# Fitting a nanobody to an archaeal ArsR family regulator

How can a binder grip a surface that mixes oily side chains, opposite charges and exposed backbone? It has to cover the nonpolar groups while supplying partners for the polar groups it takes away from water. That is the problem at this site on an ArsR family transcriptional regulator from a Candidatus Heimdallarchaeota archaeon. All structures and binding effects described here come from prediction, not from measurement.

The target sequence, possibly one domain of the protein, is: MEVHIATIGYSKEPVLFSIRTYSVDKLFLLHTTNKESMRNTNEIIAQVKEYGIFCDSKKIDPFNLEEIVLTIMKICNENRNDKVSINITGGTKIMASAALLTGFILGLKVYYFLDDRLEENKGKSINELLVELPIPQVSFKDLESTQREIIVFLLKNNGSLNRANFEIYEGLNLSKQNTSYHLKQLANKGLIELELDGRTKKASLTNSGLLFARILSRE

The starting nanobody is: DVQLVESGGGLVQPGGSLRLSCAASGRTISTYSMGWFRQAPGKAREFVVAINWDGRTYDAVSLEGRFTISRDNAKNTVYLQINSLRPEDTAVYYCASTRSPQDRVLRFPDQYEYWGQGTLVTVSS

Computed backbone of the complex, before any changes:
């Protein structure tokens, strides 16, 4: 089953968009004691009934990060045979941050909908409002300086090199042993994909690798 | 012309079972998604179950697995098995076929282009 967890604030629309975007089977709404949060939660529950979506709600303190993380983890454990995704659009910044952090810890899909009421978003389809967040599995602290140089070098070469072990060896003045080591480490960290073709390695930036390389290249 | 004809409705007692049929013509149902919806008087049409072209099924979770969809491609027919019938299951049941073979969200009536005329199921004590 597909299970979606949503933080609920002043609008129900991010949830109504999600059930049109994904084939949602179960929906868990994290709401506060705020009157609009509770009203939106009740309205969502009533609306999704006709679509046969199971919907339940959990009250949380919008400023208690640990409580929110533990609540999400409990829902995931109770649905451990299901595919779980998190909609972080609604609620406070602490609610969104807690949901994002939990998605990182558990390797879950995390997404956000742009506010369709803003002038710059008028006329956008639901699909154009969707932002699926790439959740990197490593931080910059986990990257050696040589690894940072390699992904920036890949970015400068349109995100991929057909003979990466050879071109990096020459372009960055690394030894052949150092080049192979760092390419393997970057692949293990999910920042590149490697394809072996005899003695050559094709290296391509992943979505996370592209993000990291662009940030690093801004100086 | 695509036609969907439901049959098998009737009067049943609570706790009973019933099997509905939906015979299709003018379309090969194995390449489309098919769904069952129901509508009680004065209520919105609600999703019951669907079957995707690849045989995966989707059910209304609140119906607790009492409703099962199946498909017979040789007969070009879709079935709805209803078990443990309750008075709140009283409704007109509709069979529907999706607008496109590639439709991925099956719980919304506006995803379906062709509809049957419905068959009435009445559950009374």
């Amino acid at each position: 089953m597909e299970v979606h967890i949503a933080t609920i604030g002043y609008s129900k629309e991010p949830v109504l968009f999600s059930i049109r975007t994904y084939s949602v089977d179960k929906l868990f709404l994290l709401h506060t004691t705020n009157k609009e949060s509770m009203r939106n939660t009740n309205e969502i529950i009533a609306q999704v009934k006709e679509y046969g979506i199971f919907c339940d709600s959990k009250k949380i303190d919008p400023f208690n990060l640990e409580e929110i993380v533990l609540t999400i983890m409990k829902i995931c454990n109770e649905n451990r045979n299901d595919k779980v995704s998190i909609n972080i659009t609604g609620g406070t910044k602490i609610m969104a941050s807690a949901a994002l952090l939990t998605g990182f810890i558990l390797g879950l899909k995390v997404y956000y909908f742009l506010d369709d009421r803003l002038e710059e978003n008028k006329g956008k389809s639901i699909n154009e409002l969707l932002v699926e967040l790439p959740i990197p599995q490593v931080s910059f602290k986990d990257l050696e300086s040589t690894q940072r140089e390699i992904i920036v070098f890949l970015l400068k070469n349109n995100g991929s090199l057909n003979r990466a072990n050879f071109e990096i060896y020459e372009g960055l003045n690394l030894s052949k042993q150092n080049t192979s080591y760092h390419l393997k480490q970057l692949a293990n960290k999910g920042l590149i994909e490697l394809e072996l073709d005899g003695r050559t390695k094709k290296a391509s930036l992943t979505n996370s690798g592209l993000l990291f390389a662009r940030i690093l290249s801004r100086e | 012309d695509v036609q969907l004809v439901e049959s098998g409705g009737g009067l049943v007692q609570p706790g009973g079972s019933l099997r509905l049929s939906c015979a299709a013509s003018g379309r090969t149902i194995s390449t489309y998604s098919m769904g069952w919806f129901r509508q009680a008087p004065g209520k919105a049409r609600e999703f019951v179950v669907a079957i995707n072209w690849d045989g995966r099924t989707y059910d209304a979770v609140s119906l607790e697995g009492r409703f099962t969809i199946s498909r017979d491609n040789a007969k070009n027919t879709v079935y709805l098995q209803i078990n443990s019938l309750r008075p709140e299951d009283t409704a007109v049941y509709y069979c529907a076929s999706t607008r496109s073979p590639q439709d991925r969200v099956l719980r919304f009536p506006d995803q379906y282009e062709y509809w049957g005329q419905g068959t009435l199921v009445t559950v009374s004590s």

Residues are numbered sequentially along each chain, not by an antibody scheme. In the starting model, the binder's framework residues F47 and V61 make backbone hydrogen bonds with target E50 and G52 and rest against target Y51 and F54, respectively. Binder E46 also lies against E50. From the CDR3 loop, R107 reaches target D25 and the nearby backbone, F108 covers target I19, R20 and Y51, and D110 forms a salt bridge with R20.

Each candidate is compared with the parent sequence, meaning the best design up to that point.

## 1. What does Y58Q+R107L do?

The candidate ranks far worse, and no reliable complex is predicted. In the parent sequence, Y58 in CDR2 only grazes target S23. R107 does much more: it hydrogen-bonds to the backbone of target V24, Y51 and G52, forms a salt bridge with D25, and lies against Y51 and I53. Leucine can offer nonpolar contact but none of these polar bonds, making R107L the likelier cause.

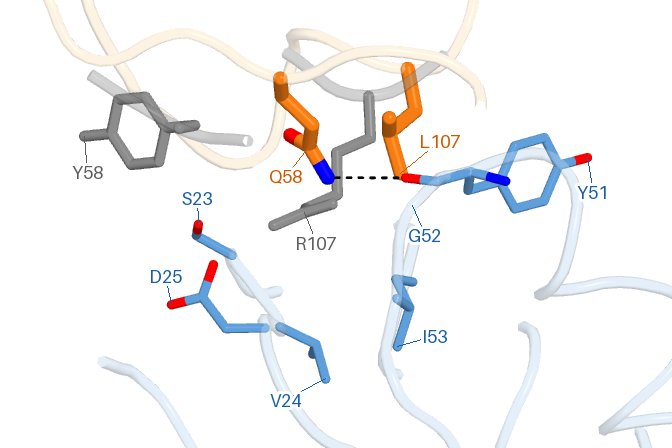
R107L and Y58Q near target S23, D25 and Y51, with old side chains in gray, new ones in orange and target residues in blue. The close-ups each come from a single predicted structure, whose polar contacts are dashed; a bond that most other predictions lack is treated as absent in the text.

## 2. How does R107K+P109I fare?

This pair also ranks far lower, with no dependable binding pose. Lysine keeps the positive charge, but its single amino group probably cannot bridge target D25 and the surrounding backbone as arginine's broad guanidinium group does. Replacing P109, which brushes target Y51, may also loosen CDR3, so either mutation could contribute.

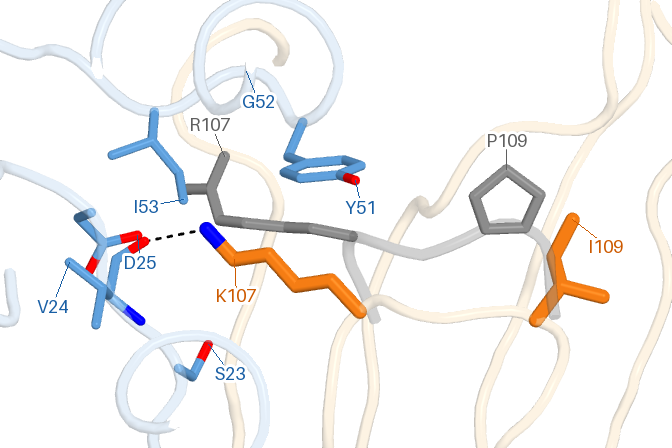
R107K and P109I near target V24, D25, Y51 and G52.

## 3. What follows from T98S+L106N?

The change is computed to be strongly unfavorable, and the model no longer places the nanobody with confidence. Neither CDR3 residue touches the target consistently in the parent sequence, so the contacts do not explain this. One possibility is that L106 supports the loop next to R107 in a way that polar asparagine cannot.

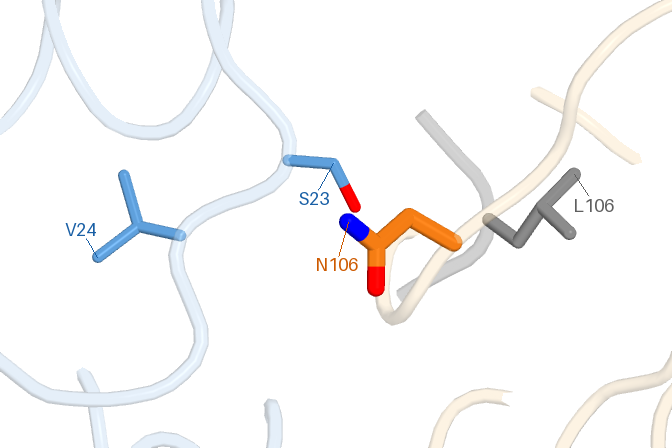
L106N laid onto the parent's pose, near target S23 and V24.

## 4. What is the effect of V105I+F108I?

The candidate comes out ahead in the prediction and becomes the parent sequence. In CDR3, V105 only skims the target from I19 to S23, whereas the slightly larger I105 settles against R20 and Y22. I108 covers target I19, R20 and Y51, as phenylalanine did.

Elsewhere, binder A44 now meets target E50, and binder P109 sits firmly against Y51. Exchanging the bulky ring for a branched chain may let the nanobody seat more closely, though this pair cannot show which mutation is responsible.

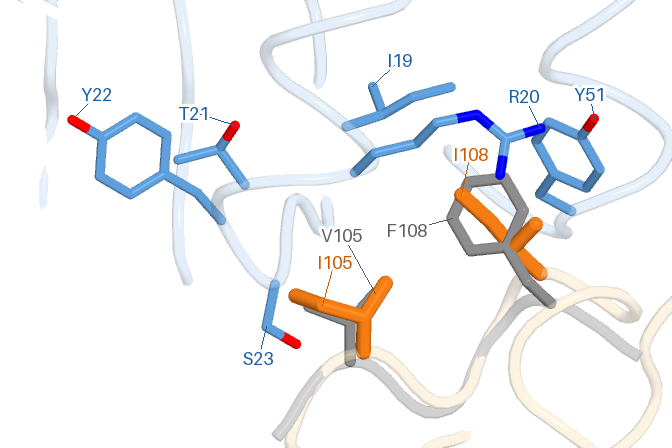
V105I and F108I with target I19, R20, Y22 and Y51.

## 5. How does Y58F+R104K compare?

These mutations are predicted to be neutral and are not kept. Position 58 in CDR2 and position 104 in CDR3 each make only glancing contact with target S23, before and after. Removing a hydroxyl and exchanging one positive side chain for another appear to matter little at this edge of the interface.

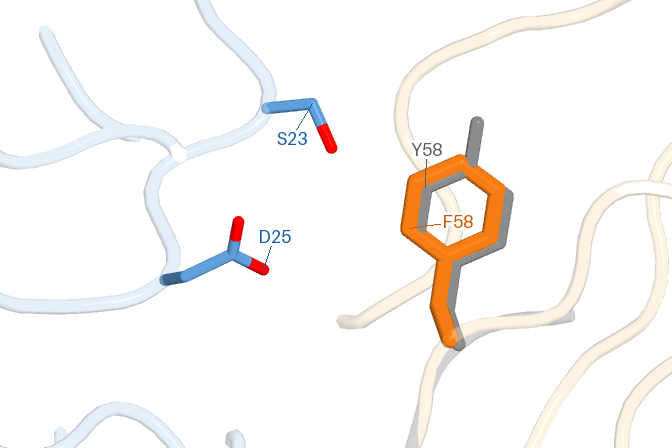
Y58F beside target S23 and D25.

## 6. What happens with D59Q+I108V?

The candidate ranks worse. Q59 in CDR2 grazes target G52, just as aspartate did, and V108 still reaches target I19, R20 and Y51. Valine is one carbon smaller than isoleucine and may fill that patch less completely, but the contacts do not show a loss, and the charge removed at 59 could also matter.

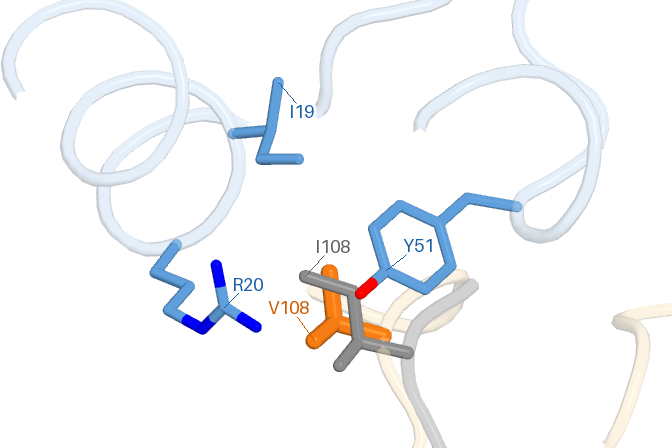
I108V against target I19, R20 and Y51.

## 7. What does D59N+I108K do?

It falls far behind in the prediction, leaving no trustworthy pose. D59 is only at the fringe of target G52, while I108 occupies a largely nonpolar patch formed by target I19, R20 and Y51. Lysine would bring a positive charge into that patch, right beside R20, which makes I108K the more plausible culprit.

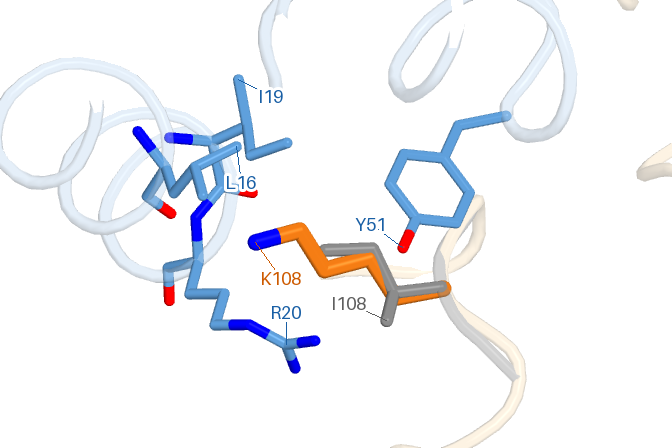
I108K laid onto the parent's pose, near target L16, I19, R20 and Y51.

## 8. How does S100G+R107P fare?

The pair is predicted to be severely deleterious, and the binding arrangement becomes uncertain. S100 in CDR3 has no lasting contact with the target, although glycine could make the loop more flexible. Proline at 107 cannot replace arginine's salt bridge to target D25 or its hydrogen bonds, and it restricts the loop's backbone as well.

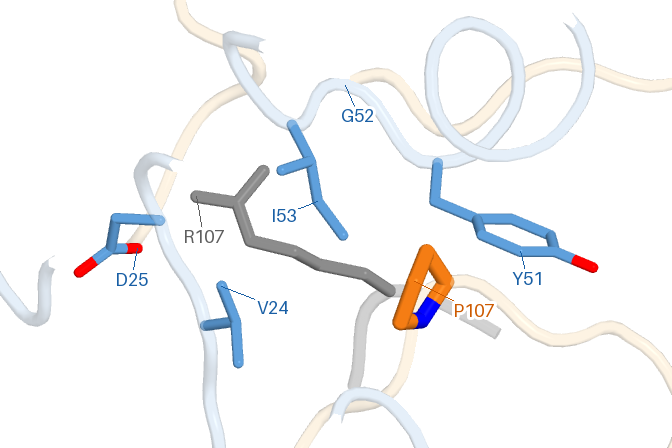
R107P laid onto the parent's pose, near target V24, D25, Y51 and G52.

## 9. What is the effect of T98S+I105V?

This candidate ranks lower. Position 98 stays clear of the target, and V105 still lies against target R20 and Y22, perhaps less snugly than isoleucine. That would fit a preference for the larger side chain, though T98S may share the cost. Because the complex persists with serine at 98, L106N becomes the stronger suspect in candidate 3.

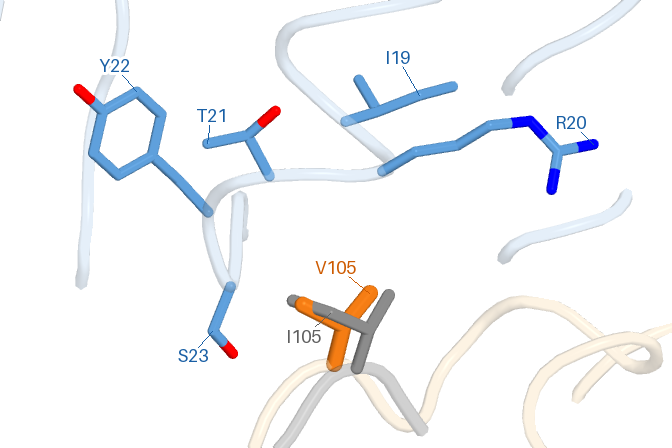
I105V alongside target R20 and Y22.

## 10. What follows from Y58F+D103T?

The pair is computed to be favorable, and both mutations pass into the parent sequence. F58 keeps a light touch on target S23 and adds one on D25. Position 103 in CDR3 has no persistent target contact as either aspartate or threonine.

These contacts hardly explain the gain. Y58F was part of a neutral pair in candidate 5, which hints that D103T helps, perhaps through loop shape or the loss of a negative charge. Neither mutation is tested alone.

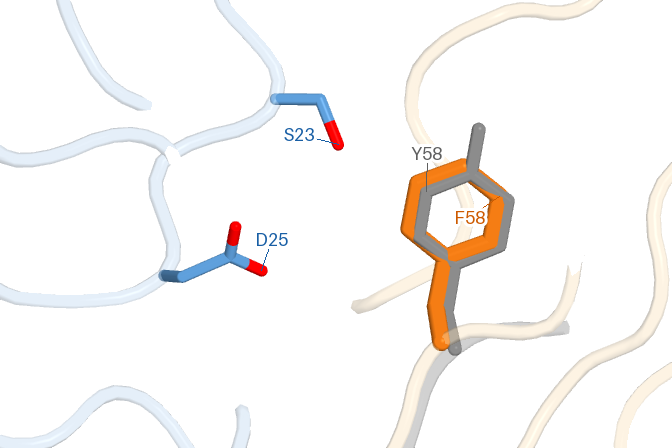
Y58F near target S23 and D25.

## 11. How does T31D+R104K compare?

The candidate ranks about level with the parent sequence, which stays in place. Position 31 in CDR1 makes no regular contact with the target in either form. R104 skims target T21 and S23, while K104 skims only S23. As in candidate 5, this peripheral position seems to accept either positive side chain.

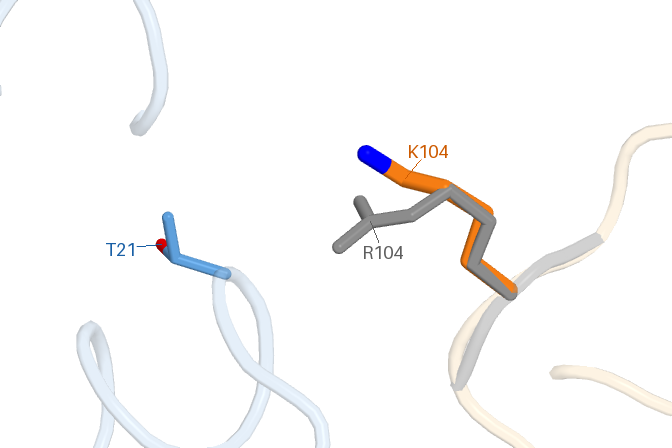
R104K near target T21.

## 12. What happens with P109G+D110F?

The candidate ranks much worse, with no credible placement on the target. In the parent sequence, P109 rests on target Y51 and D110 pairs with target R20. Glycine gives up the proline's ring and rigidity, and phenylalanine cannot form a salt bridge. Either loss in CDR3 could account for the result.

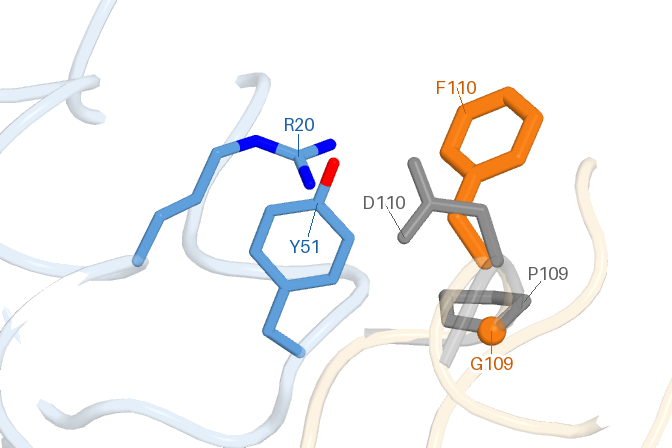
D110F and P109G laid onto the parent's pose, near target R20 and Y51.

## 13. What does I105V+I108F do?

Restoring these two starting residues is predicted to be deleterious. V105 returns to skimming the target from I19 to S23, while F108 keeps the contacts with I19, R20 and Y51. Binder A44 loses its packing against target E50, and binder R107 and P109 lose theirs against Y51. This mirrors candidate 4 and supports the idea that the isoleucine pair improves the fit beyond its own positions.

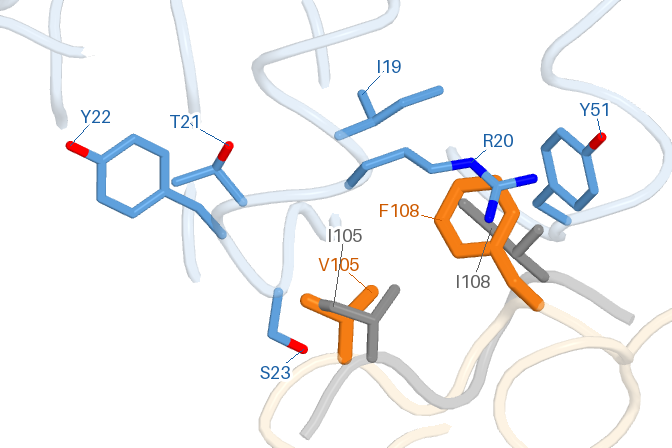
I105V and I108F with target I19, R20, Y22 and Y51.

## 14. How does R107L+D110N fare?

This combination is computed to be highly unfavorable and yields no reliable complex. It removes the charges that pair with target D25 and R20, along with the arginine's hydrogen bonds to the target backbone. Every candidate lacking R107 loses a dependable pose, so this result says little about whether D110N alone would be tolerated.

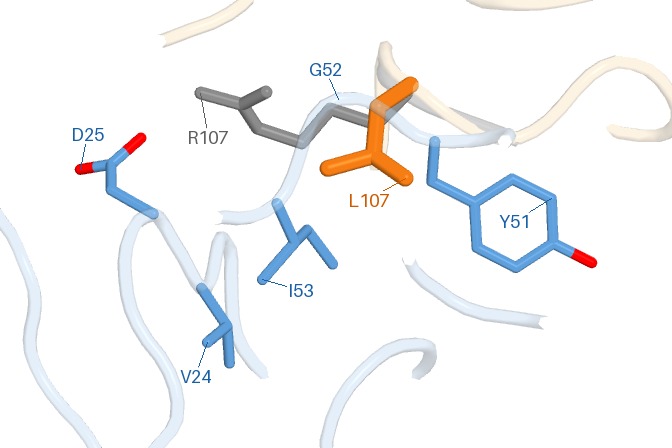
R107L laid onto the parent's pose, near target V24, D25, Y51 and G52.

## 15. What is the effect of F58Y+I108F?

The candidate comes out behind in the prediction. Y58 still brushes target S23 but no longer D25. F108 meets target I19, R20 and Y51 as before, yet binder A44 loses its hold on target E50. Since I105 is retained, the result suggests that isoleucine at 108 matters in its own right, although F58Y may contribute.

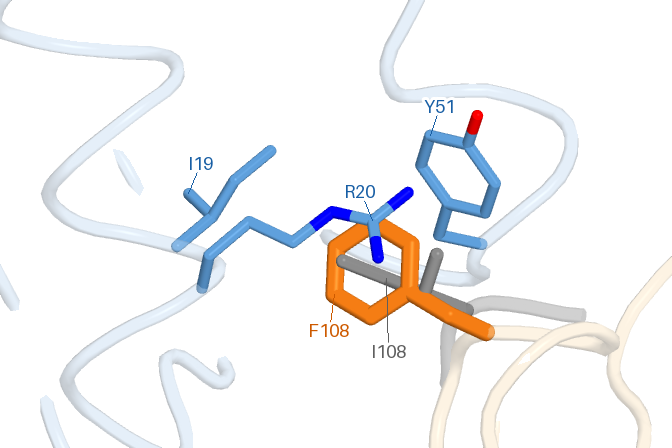
I108F against target I19, R20 and Y51.

## 16. What follows from D59P+I108F?

This pair ranks lower than the parent sequence. P59 loses aspartate's faint contact with target G52, while neighboring binder residues A60 and V61 gain contacts with target G52 and D25, respectively. F108 covers its usual patch, but binder P109 no longer packs against target Y51. Each return to F108 costs some packing elsewhere, suggesting that the ring fits less well, though here the proline may also play a part.

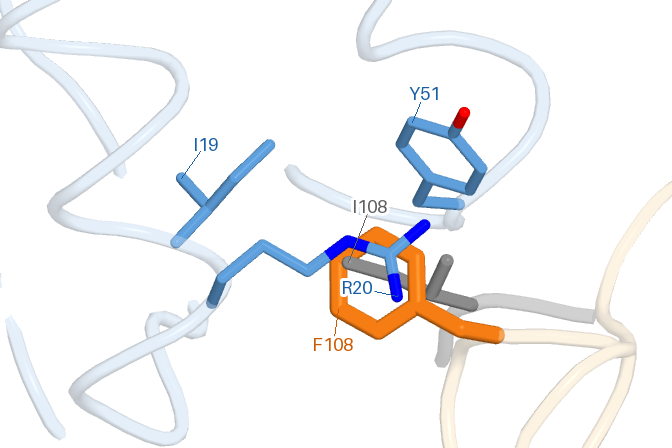
I108F beside target I19, R20 and Y51.

## What does this target want from a binder?

The best design is candidate 10, which carries Y58F+D103T+V105I+F108I. It ranks far higher than the starting nanobody, and its interface is predicted with confidence.

Its sequence is: DVQLVESGGGLVQPGGSLRLSCAASGRTISTYSMGWFRQAPGKAREFVVAINWDGRTFDAVSLEGRFTISRDNAKNTVYLQINSLRPEDTAVYYCASTRSPQTRILRIPDQYEYWGQGTLVTVSS

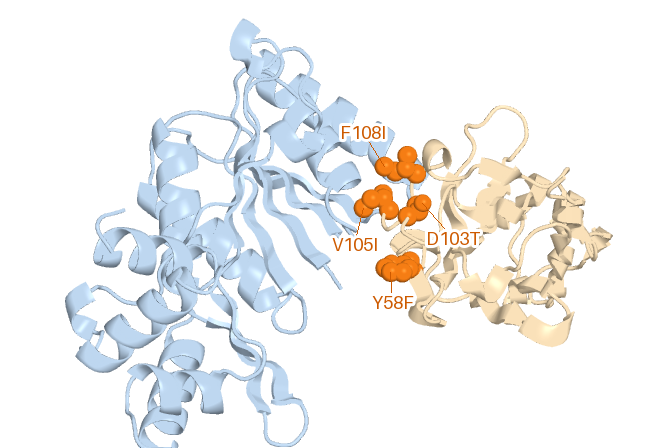
The final complex, with the target in pale blue, the binder in pale orange and side chains that differ from the start as orange spheres.

The predictions favor a CDR3 that combines specific polar bonds with well-sized nonpolar side chains. Arginine at binder position 107 serves target D25 and the backbone of V24, Y51 and G52. Isoleucines at 105 and 108 cover target I19, R20, Y22 and Y51, while P109 rests on Y51 and the acidic D110 pairs with R20. Binder framework residues A44, E46, F47 and V61 complete the interface along target E50 to F54, although no candidate tests them. F58 and T103 are favored together, for reasons that remain unclear.

The predictions argue against replacing R107, even with lysine, and against a charged, smaller or aromatic residue at 108 or valine at 105. They also discourage making L106 polar or giving up P109 and D110 together. Positions 31 and 104 appear to tolerate the changes tried. Because every mutation comes with a partner, these preferences for single positions remain inferences.